User: One arginine stands out at this site: it sits in a loop of the target, and two aspartates of the binder reach for it. The target is the beta-lactamase hydrolase-like protein phosphatase-like domain-containing protein from unclassified Candidatus Tokpelaia, perhaps only one domain of it. The binder is a 90-residue minibinder. What holds the two together?
Target: MNIRECGEGIHISGQISVADLPTLSQAGIRTVICNRPDMEVEEQLDFAHIQQAAAKYGITFHYIPVISASDITENNLNDMIAVLNKAERPLLAYCRSGTRSNRIFNLVKNTWKKNRLPFLPKHAIQTEDGR
Starting binder: SDHEELRRLLSRMIERARRRARTPASRRFLERLEELRAGVERNPDSPFLERALSELLSLTFEMDVDDPDFNIPAEDFDEIDDLYDRFSRQ

Predicted complex (target, then binder):
Amino acid sequence: MNIRECGEGIHISGQISVADLPTLSQAGIRTVICNRPDMEVEEQLDFAHIQQAAAKYGITFHYIPVISASDITENNLNDMIAVLNKAERPLLAYCRSGTRSNRIFNLVKNTWKKNRLPFLPKHAIQTEDGR
Amino acid sequence: SDHEELRRLLSRMIERARRRARTPASRRFLERLEELRAGVERNPDSPFLERALSELLSLTFEMDVDDPDFNIPAEDFDEIDDLYDRFSRQ
Repeated sequence: MNIRECGEGIHISGQISVADLPTLSQAGIRTVICNRPDMEVEEQLDFAHIQQAAAKYGITFHYIPVISASDITENNLNDMIAVLNKAERPLLAYCRSGTRSNRIFNLVKNTWKKNRLPFLPKHAIQTEDGR
Repeated sequence: SDHEELRRLLSRMIERARRRARTPASRRFLERLEELRAGVERNPDSPFLERALSELLSLTFEMDVDDPDFNIPAEDFDEIDDLYDRFSRQ
């Protein structure tokens, strides 16, 4: 699992699995945003399945599907802004490769700067060694 | 072929970057794209192409953060994602 830190307690990755959840929990992740639409491939682990498995770790899931980086809608942006304003950090957003999650986050970040919306307080994500 | 598609994508990205790169960050992005294309030209093997695509993905993420005024077209991200899917099925 390749996680990219985007600052402010926000992390981006490709598809996660149930096996990744203990590691995410130990890293302090409190919120996961799924930007990958269900049913993109036959063997995909759907959002609801991962969300159900994550419940015992106290990780809150949000489903904001983005079909393509070239078709990010106003509803996508509004939903992402709403979650980013309320969600406990550190957080992880994922899609298939991380491409769509990275793109929508950067679009939302620019909107935040234009509209002068405050970033929420953040916790630094710790490395796997816990220091 | 997937090799030809990656090579064509890199060539389009290089041509666009040559016309638009104005900062140290965007000029470095261009240099790394050119190095990637040269590597892909020499090594058409599937495992090398997967590594080259992974490197390209990392480069586009770095550029999107480092130089927000040098916008990578959304279509390039979609093509990278599509190639990613096809390489992972091989």

Model: That arginine is target Arg96. Binder Asp81 and Asp85, both on the fourth helix, form salt bridges with it, and Asp81 also reaches target Arg100 and Ser97. Nearby, binder Asp78 hydrogen-bonds around target Ala69 and Ser70. On the third helix, binder Phe61 covers target Arg4, Gly98, Thr99 and Asn102. All of this is modelled, not measured: each effect below rests on how a structure prediction model rates the interface. The starting design is the first current lead.

User: Trial 1 puts asparagine in place of Asp78 and glutamate in place of Asp81. What happens?

Model: Asp78 touches target Ser68 and Ala69 and hydrogen-bonds to Ser70 and to the backbone of Ala69 and Ser70; Asp81 holds Arg96, Arg100 and Ser97. Predicted binding is weaker, and the current lead stays. The model finds no dependable placement for the pair, so there are no new contacts to read. Losing a charge at 78 or lengthening the side chain at 81 may be to blame, but the trial can't separate them.

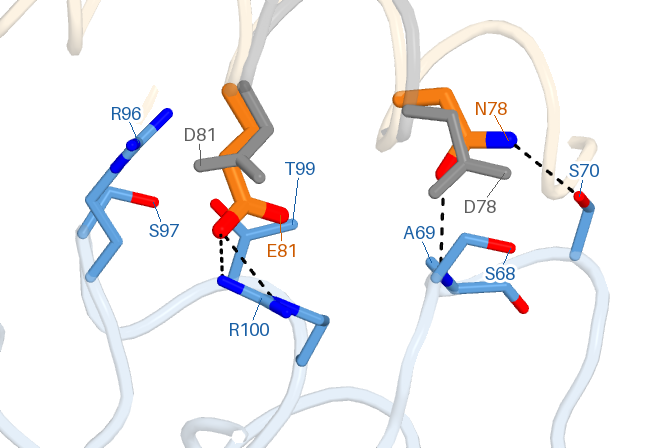
Asparagine at binder position 78 and glutamate at 81 (orange) over the old aspartates (gray), with target residues including Ser70, Arg96 and Arg100 in blue. Dashes in these pictures mark polar contacts in a single prediction; the text follows the consensus of the predictions, so the two can differ.

User: Trial 2 moves to the third helix: glutamate in place of Phe61 and alanine in place of Asp64.

Model: Phe61 is the broad aromatic contact described above, and Asp64 hydrogen-bonds to target Asn102 and Asn106. The double mutation is computed to be unfavorable, so it is not carried forward. Again the binder has no reliable modelled position. A plausible reason is that a charged side chain replaces an aromatic one while Asp64's polar group disappears; the two effects remain entangled.

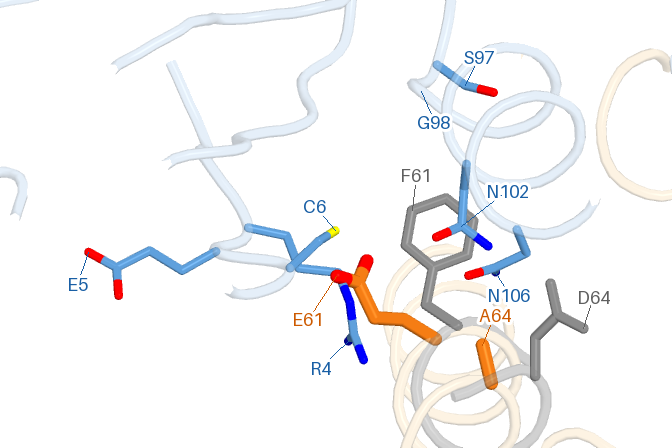
Glutamate at binder position 61 and alanine at 64, laid onto the earlier design's pose, near target Arg4, Gly98 and Asn102.

User: Trial 3 has asparagine in place of Asp82 and leucine in place of Tyr84, both on the fourth helix.

Model: Asp82 only grazes target Arg96, while Tyr84 rests against target Ser97. This variant is expected to be a weaker binder, and the current lead is unchanged. No trustworthy interface emerges to compare. Asparagine gives up a negative charge near an arginine, which may matter, though leucine could equally be responsible.

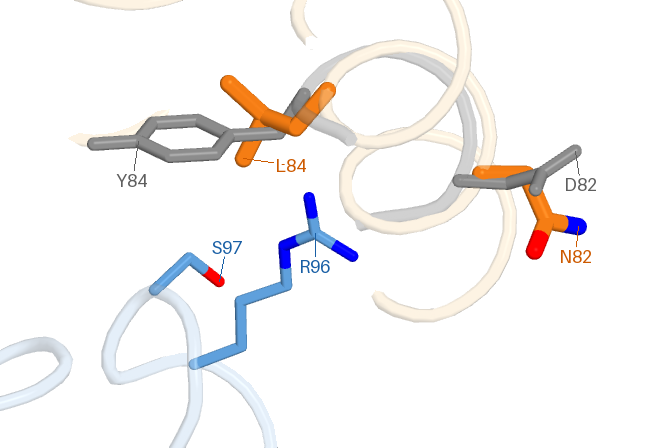
Asparagine at binder position 82 and leucine at 84, beside target Arg96 and Ser97.

User: Trial 4 is a single mutation on the third helix, aspartate in place of Glu62. Does the shorter acid matter?

Model: Glu62 makes only slight contact with target Arg4. Predicted binding is essentially unchanged, so the current lead stays. Asp62 does gain a salt bridge with Arg4, yet the prediction doesn't reward it. The contacts don't explain why.

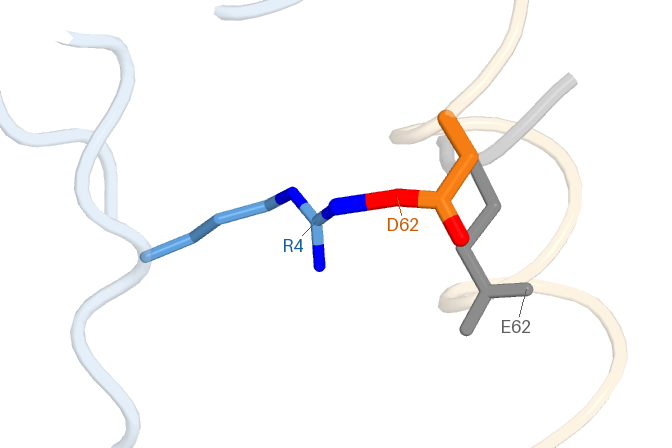
Aspartate in place of binder Glu62, facing target Arg4.

User: Trial 5 puts phenylalanine in place of Tyr84, removing just the hydroxyl.

Model: Tyr84 lies against target Ser97. The calculation neither favors nor disfavors the mutation to any real extent, and the current lead is kept. Phe84 still lies against Ser97. Elsewhere, binder Leu57 gains contact with target Thr99 and Asp64 loses its hydrogen bond to Asn102. The hydroxyl probably adds little here, since the ring's contact survives without it.

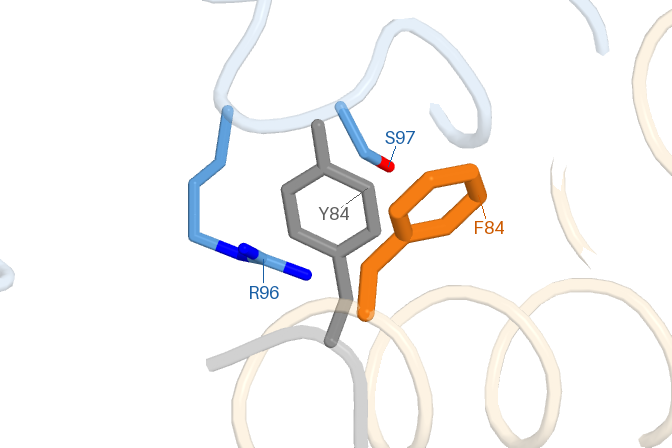
Phenylalanine in place of binder Tyr84, near target Arg96 and Ser97.

User: Trial 6 returns to the acidic cluster: serine in place of Asp81 and glutamine in place of Asp82.

Model: Asp81 bridges target Arg96 and Arg100 and hydrogen-bonds to Ser97; Asp82 sits at the edge of Arg96. The pair is predicted to diminish binding and is dropped. The model can't place this binder with any certainty. Two negative charges vanish beside two arginines, which is a likely reason, though how much each position contributes is unknown.

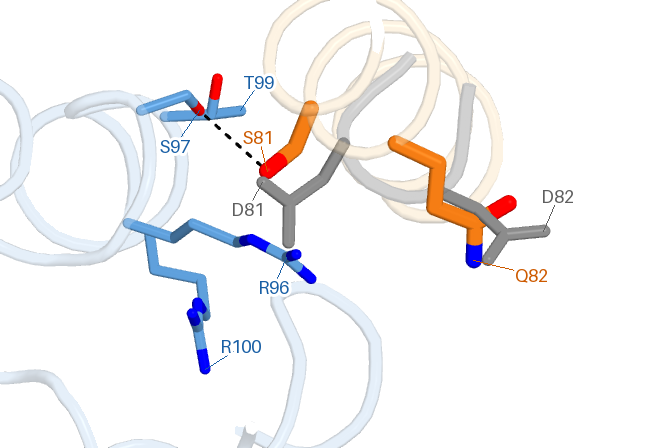
Serine at binder position 81 and glutamine at 82, near target Arg96, Ser97 and Arg100.

User: Trial 7 changes two aromatics on the fourth helix: tyrosine in place of Phe77 and tryptophan in place of Tyr84.

Model: Phe77 presses on target Thr99 and Arg103, and Tyr84 on Ser97. The combination is disfavored by the calculation, leaving the current lead in place. It yields no interface clear enough to interpret. Both new side chains are larger than the old ones, so crowding is possible, but neither is tested alone.

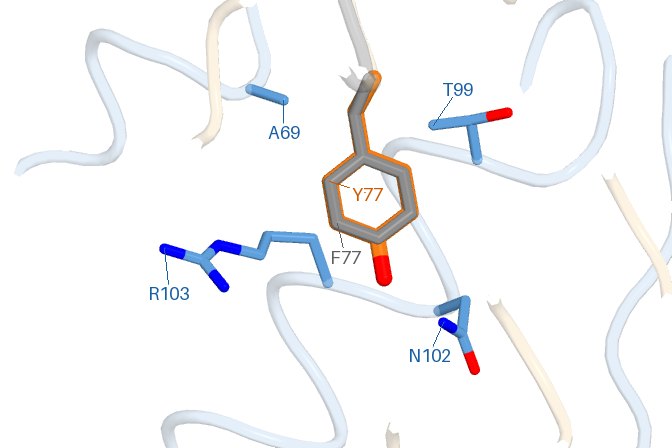
Tyrosine in place of binder Phe77, near target Ala69, Thr99 and Arg103.

User: Trial 8 adds two acids: aspartate in place of Val65 and glutamate in place of Tyr84.

Model: Val65, on the third helix, touches target Arg4 only lightly; Tyr84 leans on Ser97. Predicted binding is weaker, and the current lead remains. With no firm pose, the new contacts are unknown. Asp65 would lie near target Glu5, where like charges could repel, but Glu84 may also be at fault.

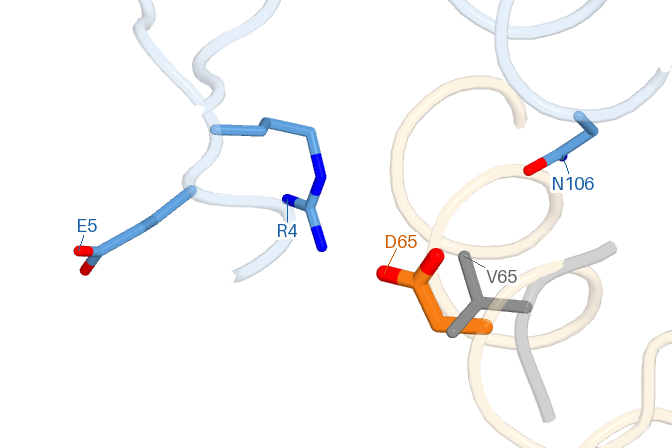
Aspartate in place of binder Val65, near target Arg4, Glu5 and Asn106.

User: Trial 9 brings in positive charge: arginine in place of the binder's own Glu5, on the first helix, and arginine in place of Val65.

Model: Binder Glu5 has no lasting contact with the target, and Val65 has only its light touch on Arg4. The double mutation is predicted to boost binding by a large margin, and it becomes the current lead. Arg65 now lies at the fringe of target Glu5, Arg5 still contacts nothing on the target, and binder Ser58 gains a hydrogen bond to target Arg4. Opposite charges at Arg65 and target Glu5 may help, but contacts this slight don't account for so large a gain, and the two mutations' shares are unknown.

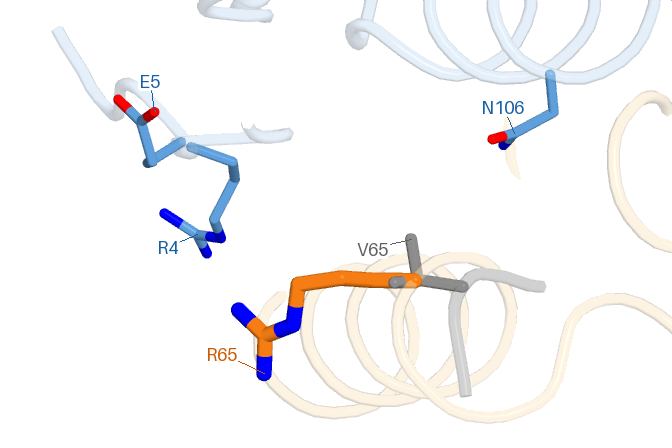
Arginine in place of binder Val65, near target Arg4, Glu5 and Asn106.

User: Trial 10 puts tryptophan in place of Phe61. Does a larger aromatic suit that spot?

Model: In this lead, Phe61 covers target Arg4, Ile12, Gly98, Thr99 and Asn102. Tryptophan is expected to be a much weaker binder, so Phe61 stays. Trp61 keeps most of those contacts but loses Thr99. On the fourth helix, Asp78 loses Ser68 and Asp81 loses its salt bridge with Arg96. The likely reason is size: the bulkier side chain seems to fit poorly, at a cost to the neighboring helix.

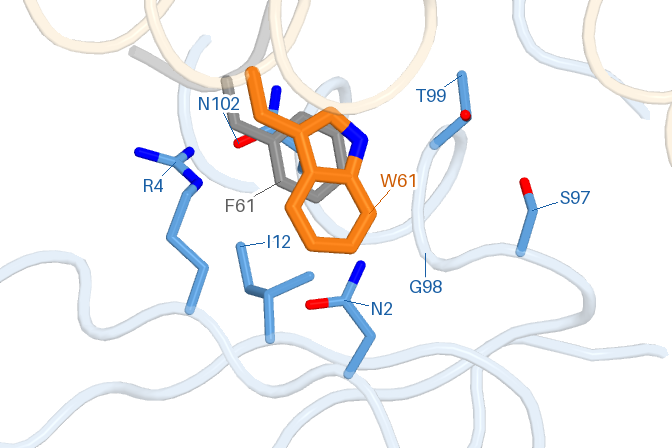
Tryptophan in place of binder Phe61, near target Arg4, Ile12, Thr99 and Asn102.

User: Trial 11 puts glutamate in place of Asp85, keeping the charge but lengthening the side chain.

Model: Asp85, near the end of the fourth helix, contacts target Arg96 and forms a salt bridge with it. The mutation is computed to be favorable, a plain gain, and is carried forward as the current lead. Glu85 makes the same kinds of contact with Arg96, so the contacts don't explain the improvement. The extra length may simply suit this arginine better.

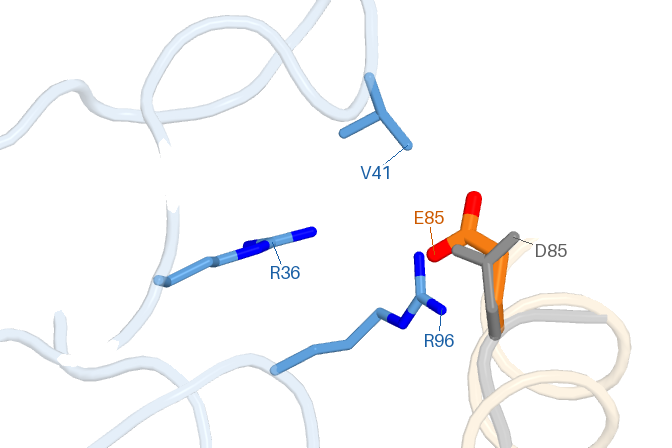
Glutamate in place of binder Asp85, near target Arg36, Val41 and Arg96.

User: Trial 12 tries glutamine in place of Glu75 and, again, glutamate in place of Asp81. Does length help there too?

Model: Glu75 brushes target Ser70, and Asp81 bridges Arg96 and Arg100 while hydrogen-bonding to Ser97. Predicted binding is much weaker, and the current lead holds. Glu81 keeps Ser97 and the salt bridge with Arg100, but only touches Arg96 without bridging it. Gln75 loses its slight contact, and Asp78 loses Ser68. Glu81 also comes close to target Glu40, so like-charge repulsion may contribute, though Gln75 can't be cleared.

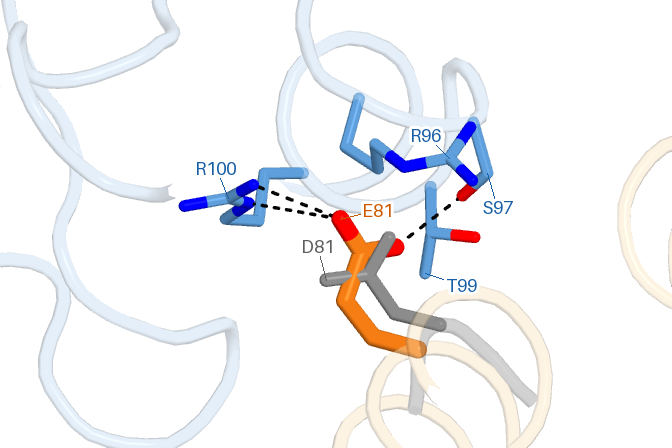
Glutamate in place of binder Asp81, near target Arg96, Ser97 and Arg100.

User: Trial 13 pairs tryptophan in place of Phe61 with glutamate in place of Asp64.

Model: Phe61 has its five-residue contact, and Asp64 hydrogen-bonds to target Asn102 and touches Asn106. The pair is strongly disfavored by the calculation and is not kept. Trp61 loses Ile12 and Thr99. Glu64 trades its asparagine contacts for a salt bridge with target Arg103, and Glu85 gains one with Arg36. New salt bridges don't rescue the design. Tryptophan's size is the likelier problem, since it fares just as badly alone; Glu64's share is unclear.

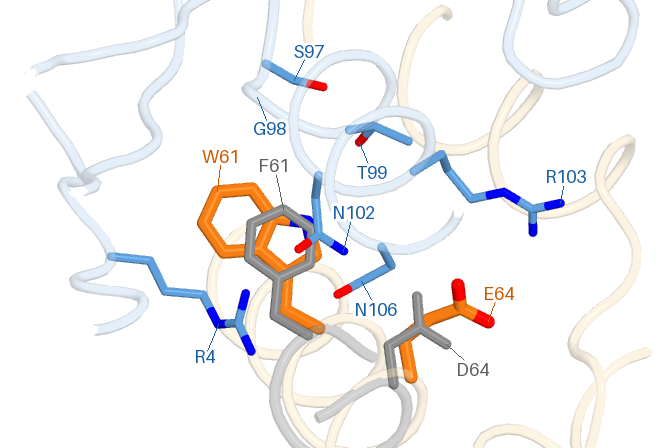
Tryptophan at binder position 61 and glutamate at 64, near target Thr99, Asn102 and Arg103.

User: Trial 14 puts tyrosine in place of Asp64 and phenylalanine in place of Tyr84.

Model: Asp64 holds Asn102 and touches Asn106; Tyr84 now lies against both Arg96 and Ser97. The double mutation is predicted to diminish binding greatly, so the current lead stands. Tyr64 hydrogen-bonds to target Arg103 instead of Asn102, and Phe84 keeps only Ser97. Phe61 gains Cys6 but loses Thr99, Leu57 gains Thr99, and Asp81 adds a backbone hydrogen bond to Arg96. Phe84 is neutral alone in the starting design, so suspicion falls on the bulky, uncharged Tyr64, without proof in this changed background.

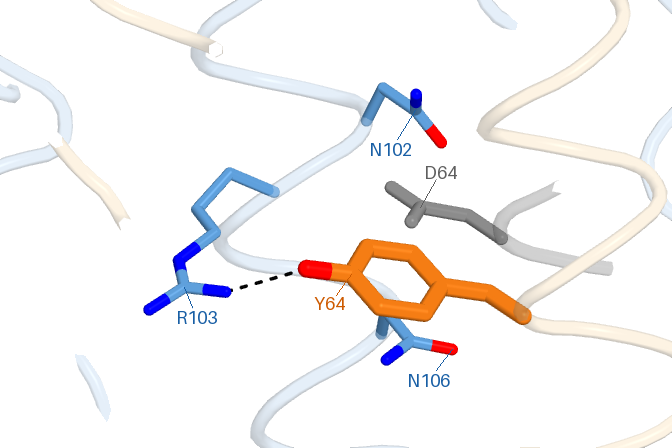
Tyrosine in place of binder Asp64, near target Asn102, Arg103 and Asn106.

User: Trial 15 works at the start of the third helix: glutamate in place of Ser54 and isoleucine in place of Leu57.

Model: Ser54 scarcely meets target Asn2, and Leu57 makes marginal contact with Ser97 and Thr99. This variant is expected to be a much stronger binder, and it becomes the current lead. Glu54 hydrogen-bonds to Asn2 and forms a salt bridge with Arg4, which its backbone also hydrogen-bonds. Ile57 now rests on Arg4. A negative charge meeting Arg4 is a reasonable explanation, but Ile57's part isn't isolated.

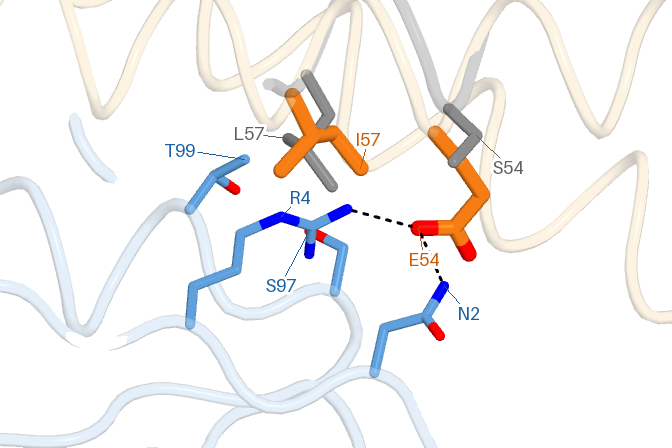
Glutamate at binder position 54 and isoleucine at 57, near target Asn2, Arg4 and Thr99.

User: Trial 16 puts aspartate in place of Ser58 and serine in place of Phe61.

Model: Ser58 hydrogen-bonds to target Arg4, and Phe61 spans Arg4, Ile12, Gly98, Thr99 and Asn102. Predicted binding is much weaker, and the mutations are discarded. Asp58 gains a salt bridge with Arg4, while Ser61 is left with faint contacts to Arg4, Asn102 and Asn106. Glu54 loses its backbone hydrogen bond to Arg4. Losing the aromatic surface at 61 probably outweighs the added charge.

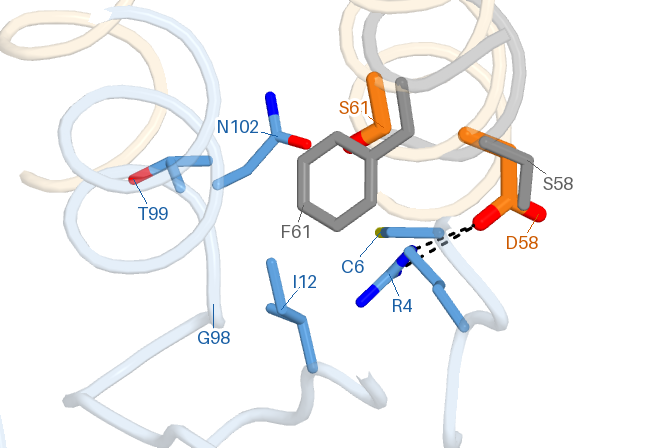
Aspartate at binder position 58 and serine at 61, near target Arg4, Ile12 and Thr99.

User: Trial 17 puts valine in place of Asn71, in the loop before the fourth helix, and leucine in place of Phe77.

Model: Asn71 skims target Arg103, and Phe77 contacts Thr99. The calculation sees no meaningful difference, so the current lead is retained. Val71 still skims Arg103, while Leu77 shifts to Ala69 and Arg103. Ile57 gains Thr99 as Ile80 loses it, and Arg103 gains a salt bridge from Asp64 and a backbone hydrogen bond from Ile72. Leucine is also nonpolar, which may be why the swap is tolerated.

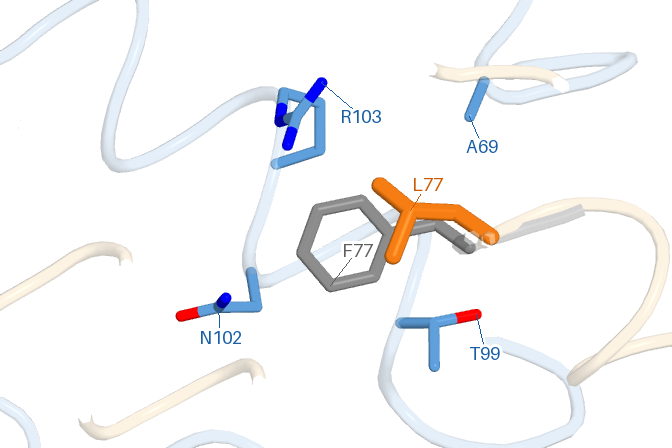
Leucine in place of binder Phe77, near target Ala69, Thr99 and Arg103.

User: Which design is best overall, then?

Model: The lead from trial 15, predicted to bind much more strongly than the start. It carries Arg5, Glu54, Ile57, Arg65 and Glu85.
Final binder: SDHERLRRLLSRMIERARRRARTPASRRFLERLEELRAGVERNPDSPFLERALEELISLTFEMDRDDPDFNIPAEDFDEIDDLYERFSRQ

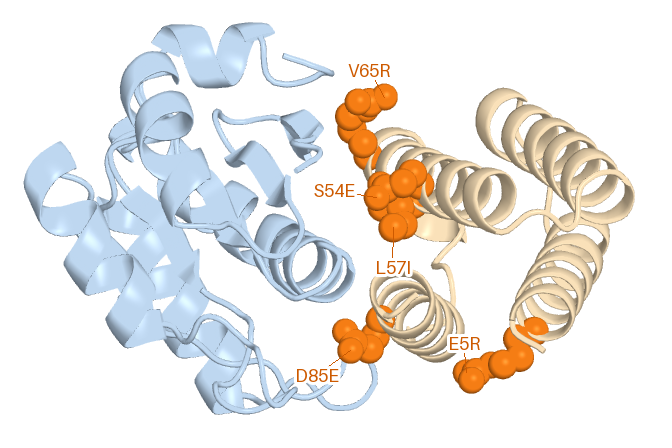
The whole final complex, target pale blue and binder pale orange, with the side chains that differ from the start as orange spheres.

User: What does this target want from a binder?

Model: The predictions favor acids facing its arginines, around a phenylalanine. At binder position 61, phenylalanine is the clearest need: tryptophan fails alone, and glutamate and serine fail in pairs. At 81, aspartate looks best for Arg96 and Arg100, as glutamate and serine appear only in losing pairs. At 85, glutamate beats aspartate in a direct test, so the ideal acid length depends on position.

Glutamate at 54 with isoleucine at 57 is favored near Arg4, as a pair. Arginine at 65 is favored together with arginine at 5, whereas aspartate at 65 appears in a losing pair. Keeping aspartate at 64, 78 and 82 is the cautious choice, because every replacement tried there loses, though always in company. Position 84 accepts tyrosine or phenylalanine, at least in the starting design, and 77 seems to accept phenylalanine or leucine.

What to avoid is extra bulk or lost aromatic surface at 61, and trusting a new salt bridge by itself: several appear in designs predicted to be no better, or much worse.